Mutating an antibody against an SOS cell division inhibitor

The target is the SOS cell division inhibitor of an unclassified Marinobacter, possibly just one domain of it: MPLTLEKLDDLNDELRQALVAENWSGFSDLNSLIQPAVEGVMTSLRAGEVSPEAVQERLETLQSLCLEAQGGAERTREEARAALKDIQRNQQATRAYHNVQGGPAG

The starting antibody Fv, with heavy (H:) and light (L:) chains each numbered sequentially: VH: EVQLQQSGAELVRPGASVKLSCTTSGFIFDLFQRHWVKQRPEQGLEWIGRLKIKKGEAKYDPKFQGKATITVDTSSNTAYLHLSSLTSEDTAVYYCDGGSLLEGIFYWGPGTSVTVSS VL: DIVMTQSPSSLTVTTGEKVTMTCKSSQSLYDSDFKRNFLTWYQQKPGQSPKLLIYWASNRYSGVPDRFTGSGSGTDFTLSISGVQAEDLAVYYCQNTYKPPYTFGAGTKLELK

A model of the two together, with the target as the first chain:
């Protein structure tokens, strides 16, 4: 297996590790390696060193990882929003206790 | 959260063998490379080798070929370091390590102390 | 094998000083496909396991204070600490993370005067 294809396989494995660990800064850093890794594999493809099928398989895996990361980040953001809503509700309830006990409406 | 747990301290005799264990939790075991690192008292770090668990591919520093073997049991999420023909130079702390932005070490285990004495 | 040479072997400093330590590899750690230097720095405090500090020569790991700066390329790398604090007293190791065997330097020990 050509070195360029091995490097793309290793990058795919590292991206999956970052996803599982929810290491978003690491995933973002690994993203910067995608373009040069794909360029390397495409060079091997043009040189006849790898099959189009092998390249396609790895690119599909890469695409799937990136889409999954995008969805994962959105879910994390939504969880933070839900937590903020709960905090705000409890803060409002606490203020209501203070207002009933003697504060003028501001 | 990635957690690495290592087996307890070992006191062994010269010429014996020892098998150190390292159990991983908090992520998919098969995706990780498992590195082992040796540290002798008041000395630096020595990379022993690593196993790419998914591929079953191992690489060792030539100094440890014939001395160290890394194996895994995926059913228990446990990696092992087997050290053979122990001498006083094998007295050290052995770290089980995981994770890598292309083969660095993100997660260090707590280390297992091995003492080889007569 | 890539030989990693760290200097100095030890430094004694006063809190607040800037320190610089070097790591030199016998071969280039630059990967032309990834366009990155695969040099990693670790910090080991007394009685503790090492911790990842910097990867790819200059990328700080999550939670690492920005007073730690990694730089350099090819065969010559530097770790700098601007305004050393008591908690920074440790041994610092560089590691070749480009090609196996993934060899370490001998370490630079940072001590308080």
């Amino acid at each position: 297996m050509p070195l360029t294809l091995e490097k793309l396989d290793d990058l795919n494995d590292e991206l999956r590790q970052a996803l599982v660990a929810e290491n978003w800064s690491g995933f973002s850093d690994l993203n910067s390696l995608i373009q040069p890794a794909v360029e390397g594999v495409m060079t091997s493809l043009r040189a006849g060193e790898v099959s189009p099928e092998a390249v396609q398989e790895r690119l599909e895996t890469l695409q799937s990882l990136c889409l999954e990361a995008q969805g994962g980040a959105e879910r994390t953001r939504e969880e933070a929003r839900a937590a903020l809503k709960d905090i705000q509700r409890n803060q409002q309830a606490t203020r209501a206790y203070h207002n009933v006990q003697g504060g003028p409406a501001g | 959260e990635v957690q690495l747990q290592q087996s307890g301290a070992e006191l062994v005799r010269p010429g014996a063998s020892v098998k150190l264990s390292c159990t991983t939790s908090g992520f998919i075991f098969d995706l990780f490379q498992r590195h082992w690192v040796k540290q002798r008292p008041e000395q630096g770090l020595e990379w022993i080798g690593r196993l790419k668990i998914k591929k079953g591919e191992a690489k060792y520093d030539p100094k440890f070929q014939g001395k160290a073997t890394i194996t895994v049991d995926t059913s228990s999420n446990t990696a092992y370091l087997h050290l053979s023909s122990l001498t006083s130079e094998d007295t050290a702390v052995y770290y089980c390590d995981g994770g890598s932005l292309l083969e660095g070490i993100f997660y260090w285990g707590p280390g297992t102390s091995v003492t080889v004495s007569s | 094998d890539i030989v990693m040479t760290q200097s100095p072997s030890s430094l004694t400093v006063t809190t607040g000083e800037k320190v610089t330590m070097t790591c030199k590899s016998s071969q280039s750690l630059y990967d032309s496909d990834f366009k990155r230097n695969f040099l990693t720095w670790y910090q080991q405090k007394p009685g503790q396991s090492p911790k990842l500090l910097i990867y790819w020569a200059s990328n700080r790991y999550s939670g690492v204070p920005d007073r730690f700066t990694g730089s350099g390329s090819g065969t010559d790398f530097t770790l700098s600490i601007s305004g050393v604090q008591a908690e920074d007293l440790a041994v610092y190791y560089c590691q070749n993370t480009y090609k196996p065997p993934y060899t370490f330097g001998a370490g630079t020990k940072l001590e308080l005067k």

All structures and binding effects here are inferred by computation rather than observed in experiments.

Trial 1. In the H:F32→P + H:E103→R variant, predicted binding is stronger than in the starting design. In CDR-H1, H:F32 rests against the target's Q17, and proline reaches both Q17 and E14. In CDR-H3, H:E103 only grazes E14, while arginine lies against the target's G26, D29 and L30. Swapping an acid for a base plausibly suits these acidic surroundings. The antibody also repositions, gaining hydrogen bonds from H:D30 to N23 and H:Q33 to E14 while losing some other contacts, so neither mutation can take sole credit. Both carry forward in the current lead.

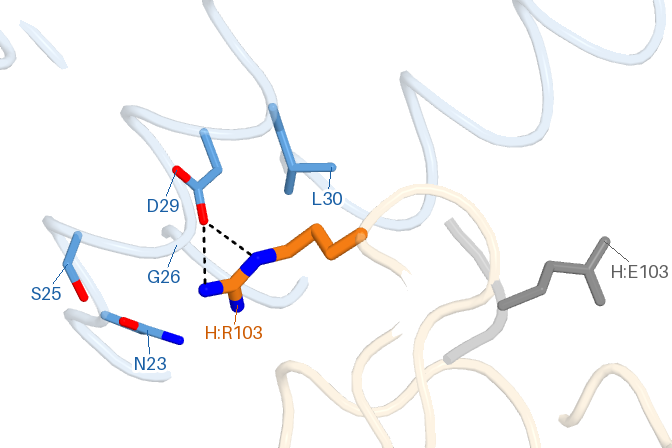
H:E103→R near target N23, S25, G26, D29 and L30, with the old binder laid onto the new pose, the old side chain in gray, the new one in orange and target residues in blue. Each close-up shows one of several predicted models, with close polar atoms joined by dashes; some don't hold up in repeat predictions, and the text doesn't count them.

Trial 2. A quick pass on H:S100→H + L:D31→I predicts a heavy blow to binding. H:S100 in CDR-H3 hydrogen-bonds to the target's E14, and L:D31 in CDR-L1 forms a salt bridge with its K7. The bulkier histidine hardly meets E14, and uncharged isoleucine only brushes L3 and K7. Losing both polar links may explain the drop, which new CDR-H3 backbone hydrogen bonds to E14 do not prevent. Neither mutation is kept.

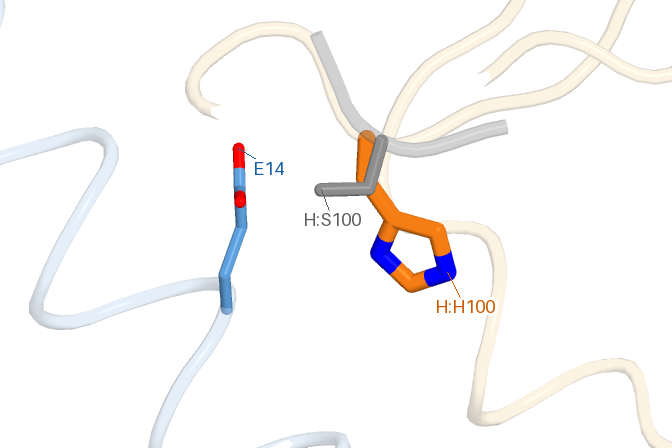
H:S100→H beside target E14.

Trial 3. With H:K54→F, the modelled association deteriorates relative to the current lead. This CDR-H2 lysine makes only glancing contact with the target's R16 and Q17. Phenylalanine settles against Q17, while H:Q33 loses its hydrogen bond to E14. These small changes do not clearly explain the decline, and the lysine stays for now.

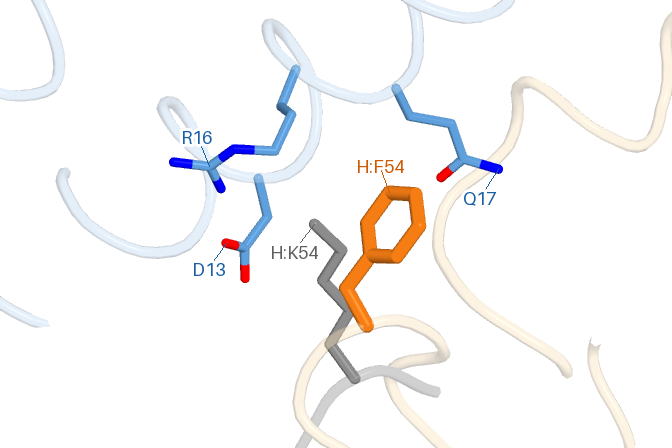
H:K54→F with target D13, R16 and Q17.

Trial 4. With H:S100→D + L:D31→Y applied, binding is expected to be reduced. Aspartate replaces the serine's hydrogen bond with a negative charge right beside the target's E14, a likely source of repulsion. Tyrosine covers the target's L3 and K7 but cannot reproduce the salt bridge to K7. Either change could be responsible, and the current lead stands.

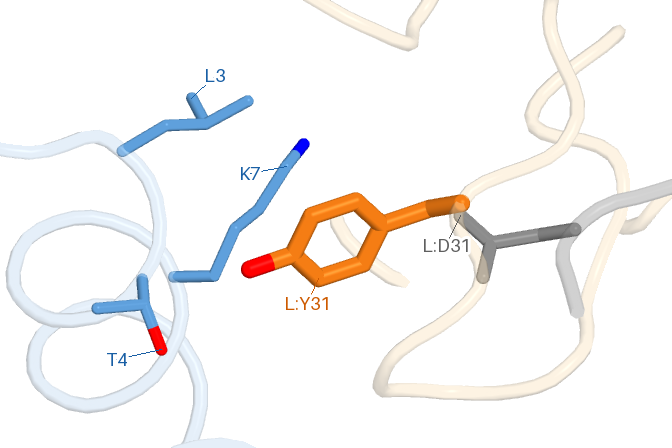
L:D31→Y with target L3, T4 and K7.

Trial 5. In the H:D30→N variant, the computed bond with the target is stronger than in the current lead. Curiously, this CDR-H1 position loses contact: aspartate hydrogen-bonds to the target's N23, whereas asparagine merely skims Q17. Elsewhere, H:P32 gains contact with D13, the backbones of H:L101 and H:L102 hydrogen-bond to E14, and H:Q33 lets go of E14. Shedding a negative charge near an acidic target may help the loops settle, though the contacts alone do not establish why. This variant becomes the current lead.

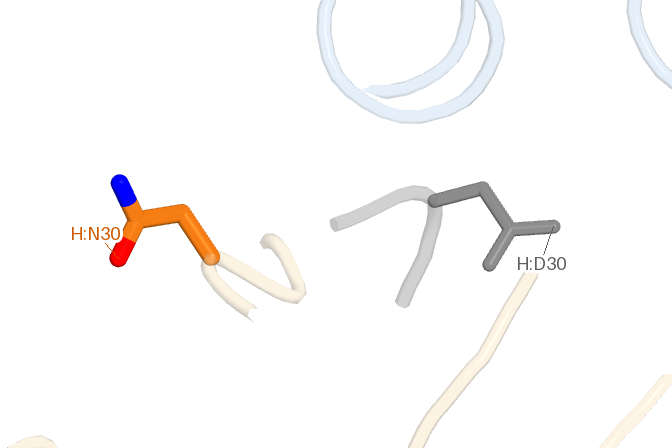
H:D30→N, with the old binder laid onto the new pose and no target residue near enough to draw.

Trial 6. On a first look, H:R103→K + L:F34→Q sharply weakens predicted binding. H:R103 now has a salt bridge to the target's D29 and lies along G26 and L30, but lysine keeps none of this despite its matching charge. L:F34 in CDR-L1 spreads over the target's K7, L33, P36 and A37, and glutamine retains only P36. A flexible polar side chain is probably a poor cover for that largely nonpolar patch. The pose also moves and the CDR-H3 backbone bonds to E14 disappear, so the blame is hard to divide. The pair is dropped.

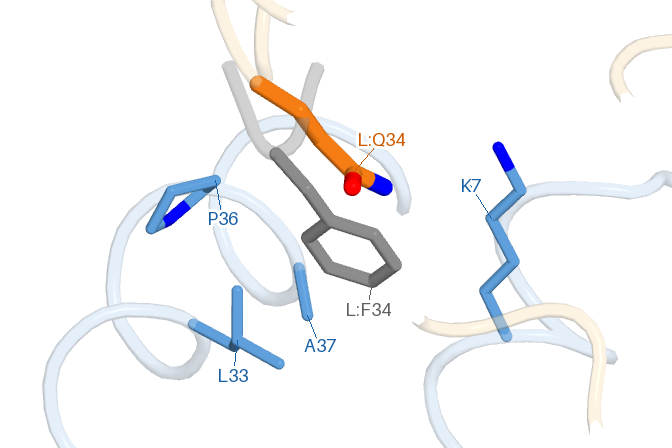
L:F34→Q with target K7, L33, P36 and A37.

Trial 7. With H:S100→Q + L:F34→V, the predicted association deteriorates greatly. Glutamine leans on the target's E14 and hydrogen-bonds to Q17 instead. Valine is hydrophobic but short, holding P36 and A37 while losing K7 and L33. This is the second large drop in a variant lacking the L:F34 ring, which suggests that its breadth matters, although both variants carry another mutation. The current lead is unchanged.

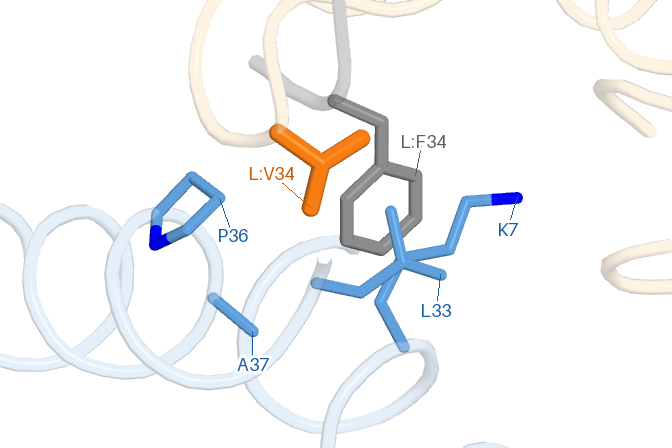
L:F34→V with target K7, L33, P36 and A37.

Trial 8. With H:P32→L + H:S100→A applied, binding is expected to be much reduced. Proline nestles against the target's D13, E14 and Q17, whereas leucine finds no stable contact. Alanine touches D10 and E14 but has no hydroxyl to offer a hydrogen bond. The antibody shifts, and both L:D31 and L:D33 lose their salt bridges to K7. Proline's compact, rigid ring may help seat CDR-H1, though this pair cannot isolate that effect. Both mutations are discarded.

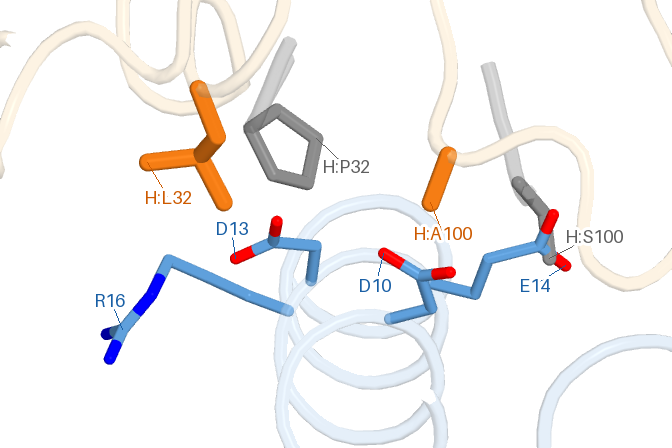
H:P32→L + H:S100→A with target D10, D13, E14 and R16, the old binder laid onto the new pose.

Trial 9. In the H:S100→G variant, predicted binding is about as strong as in the current lead. Glycine gives up the hydrogen bond to the target's E14. A few contacts fade elsewhere, while L:K35 gains a salt bridge to E39. The serine's hydrogen bond therefore looks dispensable, or at least easy to compensate for. The earlier losses involving H:S100 may reflect the replacement side chains or their partner mutations instead. Serine stays.

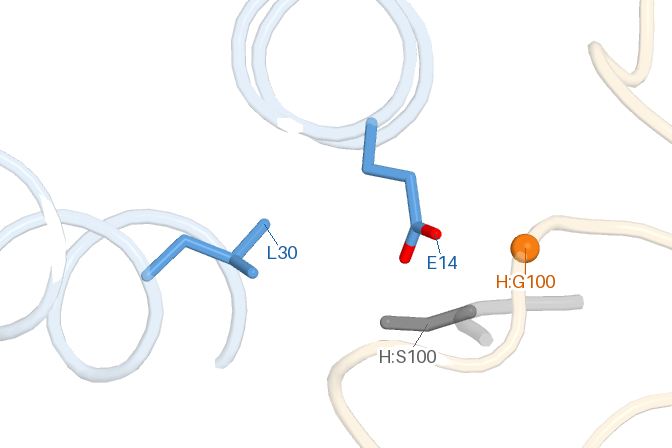
H:S100→G with target E14 and L30.

Trial 10. A quick check of H:L101→K finds it neutral for modelled binding. This CDR-H3 residue hydrogen-bonds to the target's E14 through its backbone, and lysine does the same. That probably explains why such a different side chain is tolerated. The added positive charge forms no salt bridge, and leucine is retained.

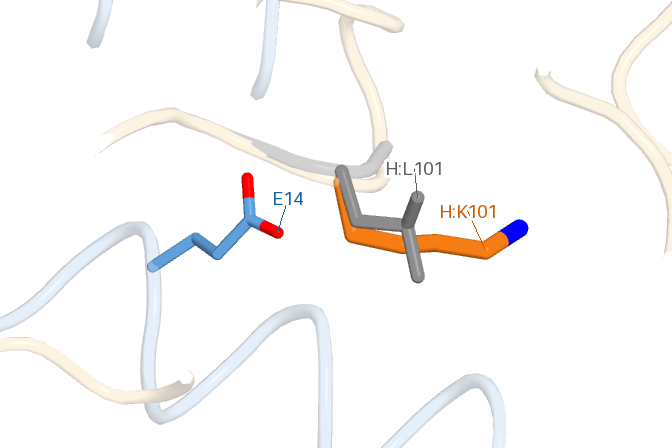
H:L101→K beside target E14.

Trial 11. With H:K52→R + H:K54→F, the predicted association improves. In CDR-H2, H:K52 forms salt bridges with the target's E6 and D10. Arginine keeps those, adds D13, hydrogen-bonds to the E6 backbone and lies along D9, D10 and D13. Its broad guanidinium group is well suited to acids spaced along a helix. Meanwhile H:K54, which sits close to the like-charged R16, gives way to a ring against R16, Q17 and V20. The pose adjusts: H:F27 meets V20, H:Q33 bonds to D13 and H:R50 pairs with E6, while H:R103 leaves G26 and D29. Since H:K54→F alone scored a loss on an earlier lead, its value may depend on the arginine or the new pose. Both mutations join the current lead.

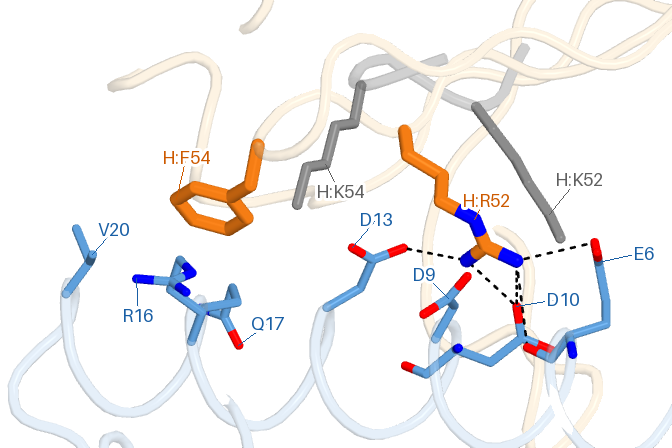
H:K52→R + H:K54→F with target E6, D9, D10, D13, R16, Q17 and V20.

Trial 12. With H:P32→R + L:Y98→G applied, computed binding is far weaker. Arginine keeps the proline's contacts with the target's D13 and Q17 and adds a backbone hydrogen bond to Q17, but brings positive charge close to R16. In CDR-L3, L:Y98 covers the target's L3 and K7 and bonds to K7 through its backbone, whereas glycine scarcely reaches M1 and K7. The pose shifts, and H:F54 slips off Q17 and V20. Repulsion and lost aromatic contact are both plausible causes, and neither mutation is kept.

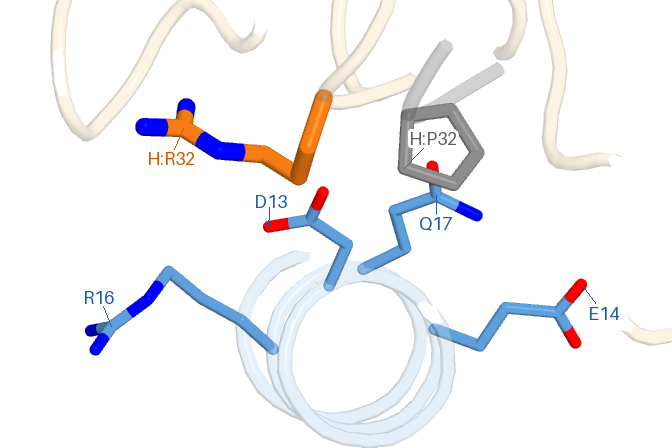
H:P32→R with target D13, E14, R16 and Q17.

Trial 13. In the L:F34→Y variant, the modelled bond with the target roughly matches the current lead's. Tyrosine covers the same K7, L33, P36 and A37 as phenylalanine. Set beside the glutamine and valine variants, this supports the idea that the patch favors an aromatic ring. The hydroxyl adds no apparent benefit, so phenylalanine remains.

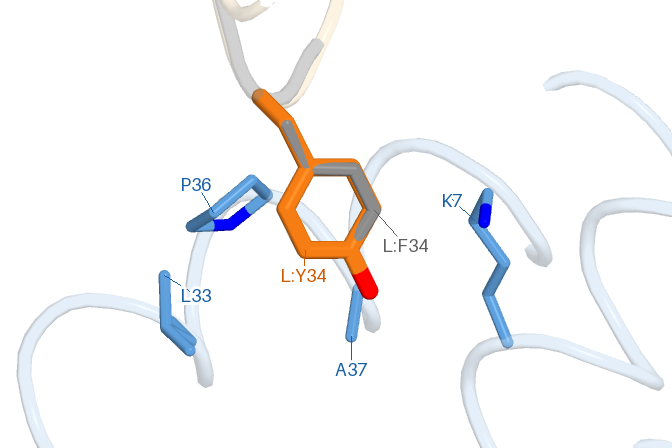
L:F34→Y with target K7, L33, P36 and A37.

Trial 14. A quick pass on H:R50→K predicts little change in binding. This CDR-H2 arginine forms a salt bridge with the target's E6, and lysine reaches both E6 and D10. Either basic residue seems adequate here, and the extra pairing brings no clear gain. The current lead keeps arginine.

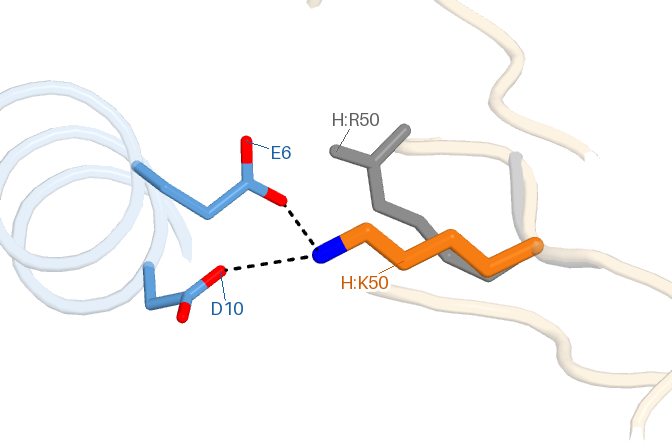
H:R50→K with target E6 and D10.

Trial 15. With H:P32→L + H:R52→S, the computed association falls off steeply. Leucine again sits poorly, losing the target's D13 and only grazing Q17. Short, neutral serine hydrogen-bonds to D13 but forfeits the arginine's salt bridges to E6, D10 and D13. H:F54 also loses Q17 and V20. H:R50 picks up D10, apparently too little to compensate, and the pair is dropped.

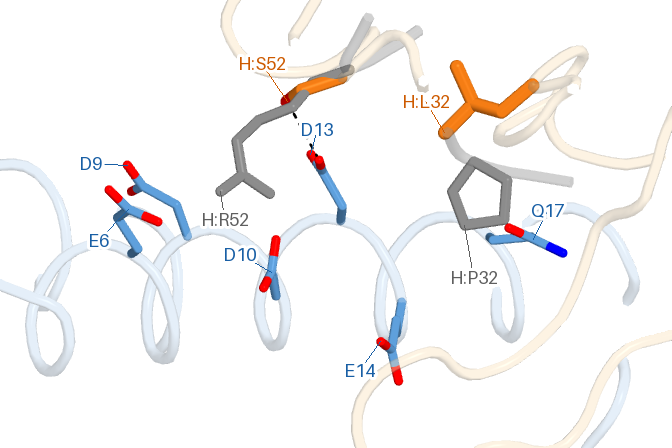
H:P32→L + H:R52→S with target E6, D9, D10, D13, E14 and Q17.

Trial 16. With H:R52→Y + H:F54→Q applied, binding is predicted to be greatly reduced. Tyrosine hydrogen-bonds to the target's D10 and touches D13, but has no positive charge for the acidic helix. Glutamine stays against R16 and bonds to Q17 while giving up V20, and H:K55 loses its salt bridge to D9. Neutral hydrogen bonds seem a poor exchange for charge pairing and nonpolar contact, though the two effects cannot be separated. The current lead stands.

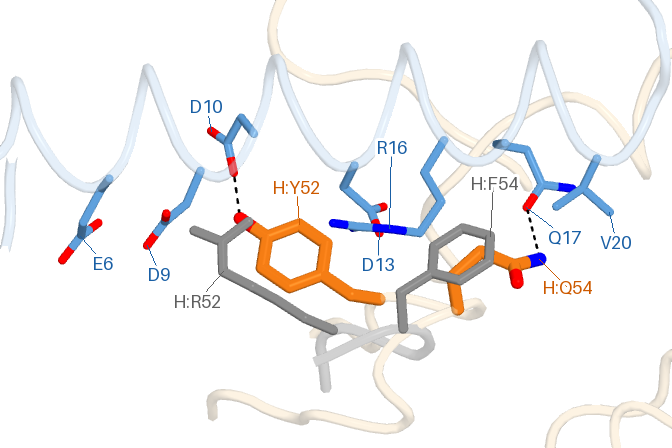
H:R52→Y + H:F54→Q with target E6, D9, D10, D13, R16, Q17 and V20.

The best design is the one from trial 11, carrying H:D30→N + H:F32→P + H:K52→R + H:K54→F + H:E103→R. It is predicted to bind far better than the starting antibody, with a confidently modelled interface.

Its sequence is: VH: EVQLQQSGAELVRPGASVKLSCTTSGFIFNLPQRHWVKQRPEQGLEWIGRLRIFKGEAKYDPKFQGKATITVDTSSNTAYLHLSSLTSEDTAVYYCDGGSLLRGIFYWGPGTSVTVSS VL: DIVMTQSPSSLTVTTGEKVTMTCKSSQSLYDSDFKRNFLTWYQQKPGQSPKLLIYWASNRYSGVPDRFTGSGSGTDFTLSISGVQAEDLAVYYCQNTYKPPYTFGAGTKLELK

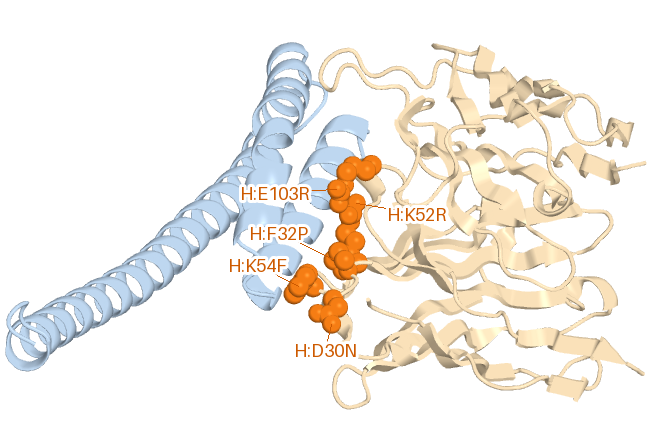
The whole final complex, with the target in pale blue, the binder in pale orange and side chains that differ from the start as orange spheres.

So what does this target want? The predictions favor positive charge facing its helical strip of E6, D9, D10 and D13, with arginine at H:52, either arginine or lysine at H:50, and H:K55 beside D9. Nearby, they favor compact H:P32 against D13 and Q17, with H:Q33 hydrogen-bonding to D10 and D13. The target's E14 is held by the backbones of H:L101 and H:L102, with the H:L102 side chain against L11 and L33. H:101 tolerates lysine, and small serine or glycine serves at H:100. H:N30 and H:R103 come from improving trials but make no firm contact in the final model.

Aromatic rings cover the flanks: phenylalanine or tyrosine at L:34 over K7, L33, P36 and A37, and L:Y98 over L3 and K7. H:F54 and H:F27 meet V20, though H:F54 appears in an improved design only together with H:R52.

The predictions argue against neutral residues at H:52, leucine or arginine at H:32, larger or acidic side chains at H:100, and removing the rings at L:34 or L:98. Replacing L:D31 with a hydrophobic residue also fares poorly. These warnings all come from paired mutations, so they are firmer for the combinations than for any one position.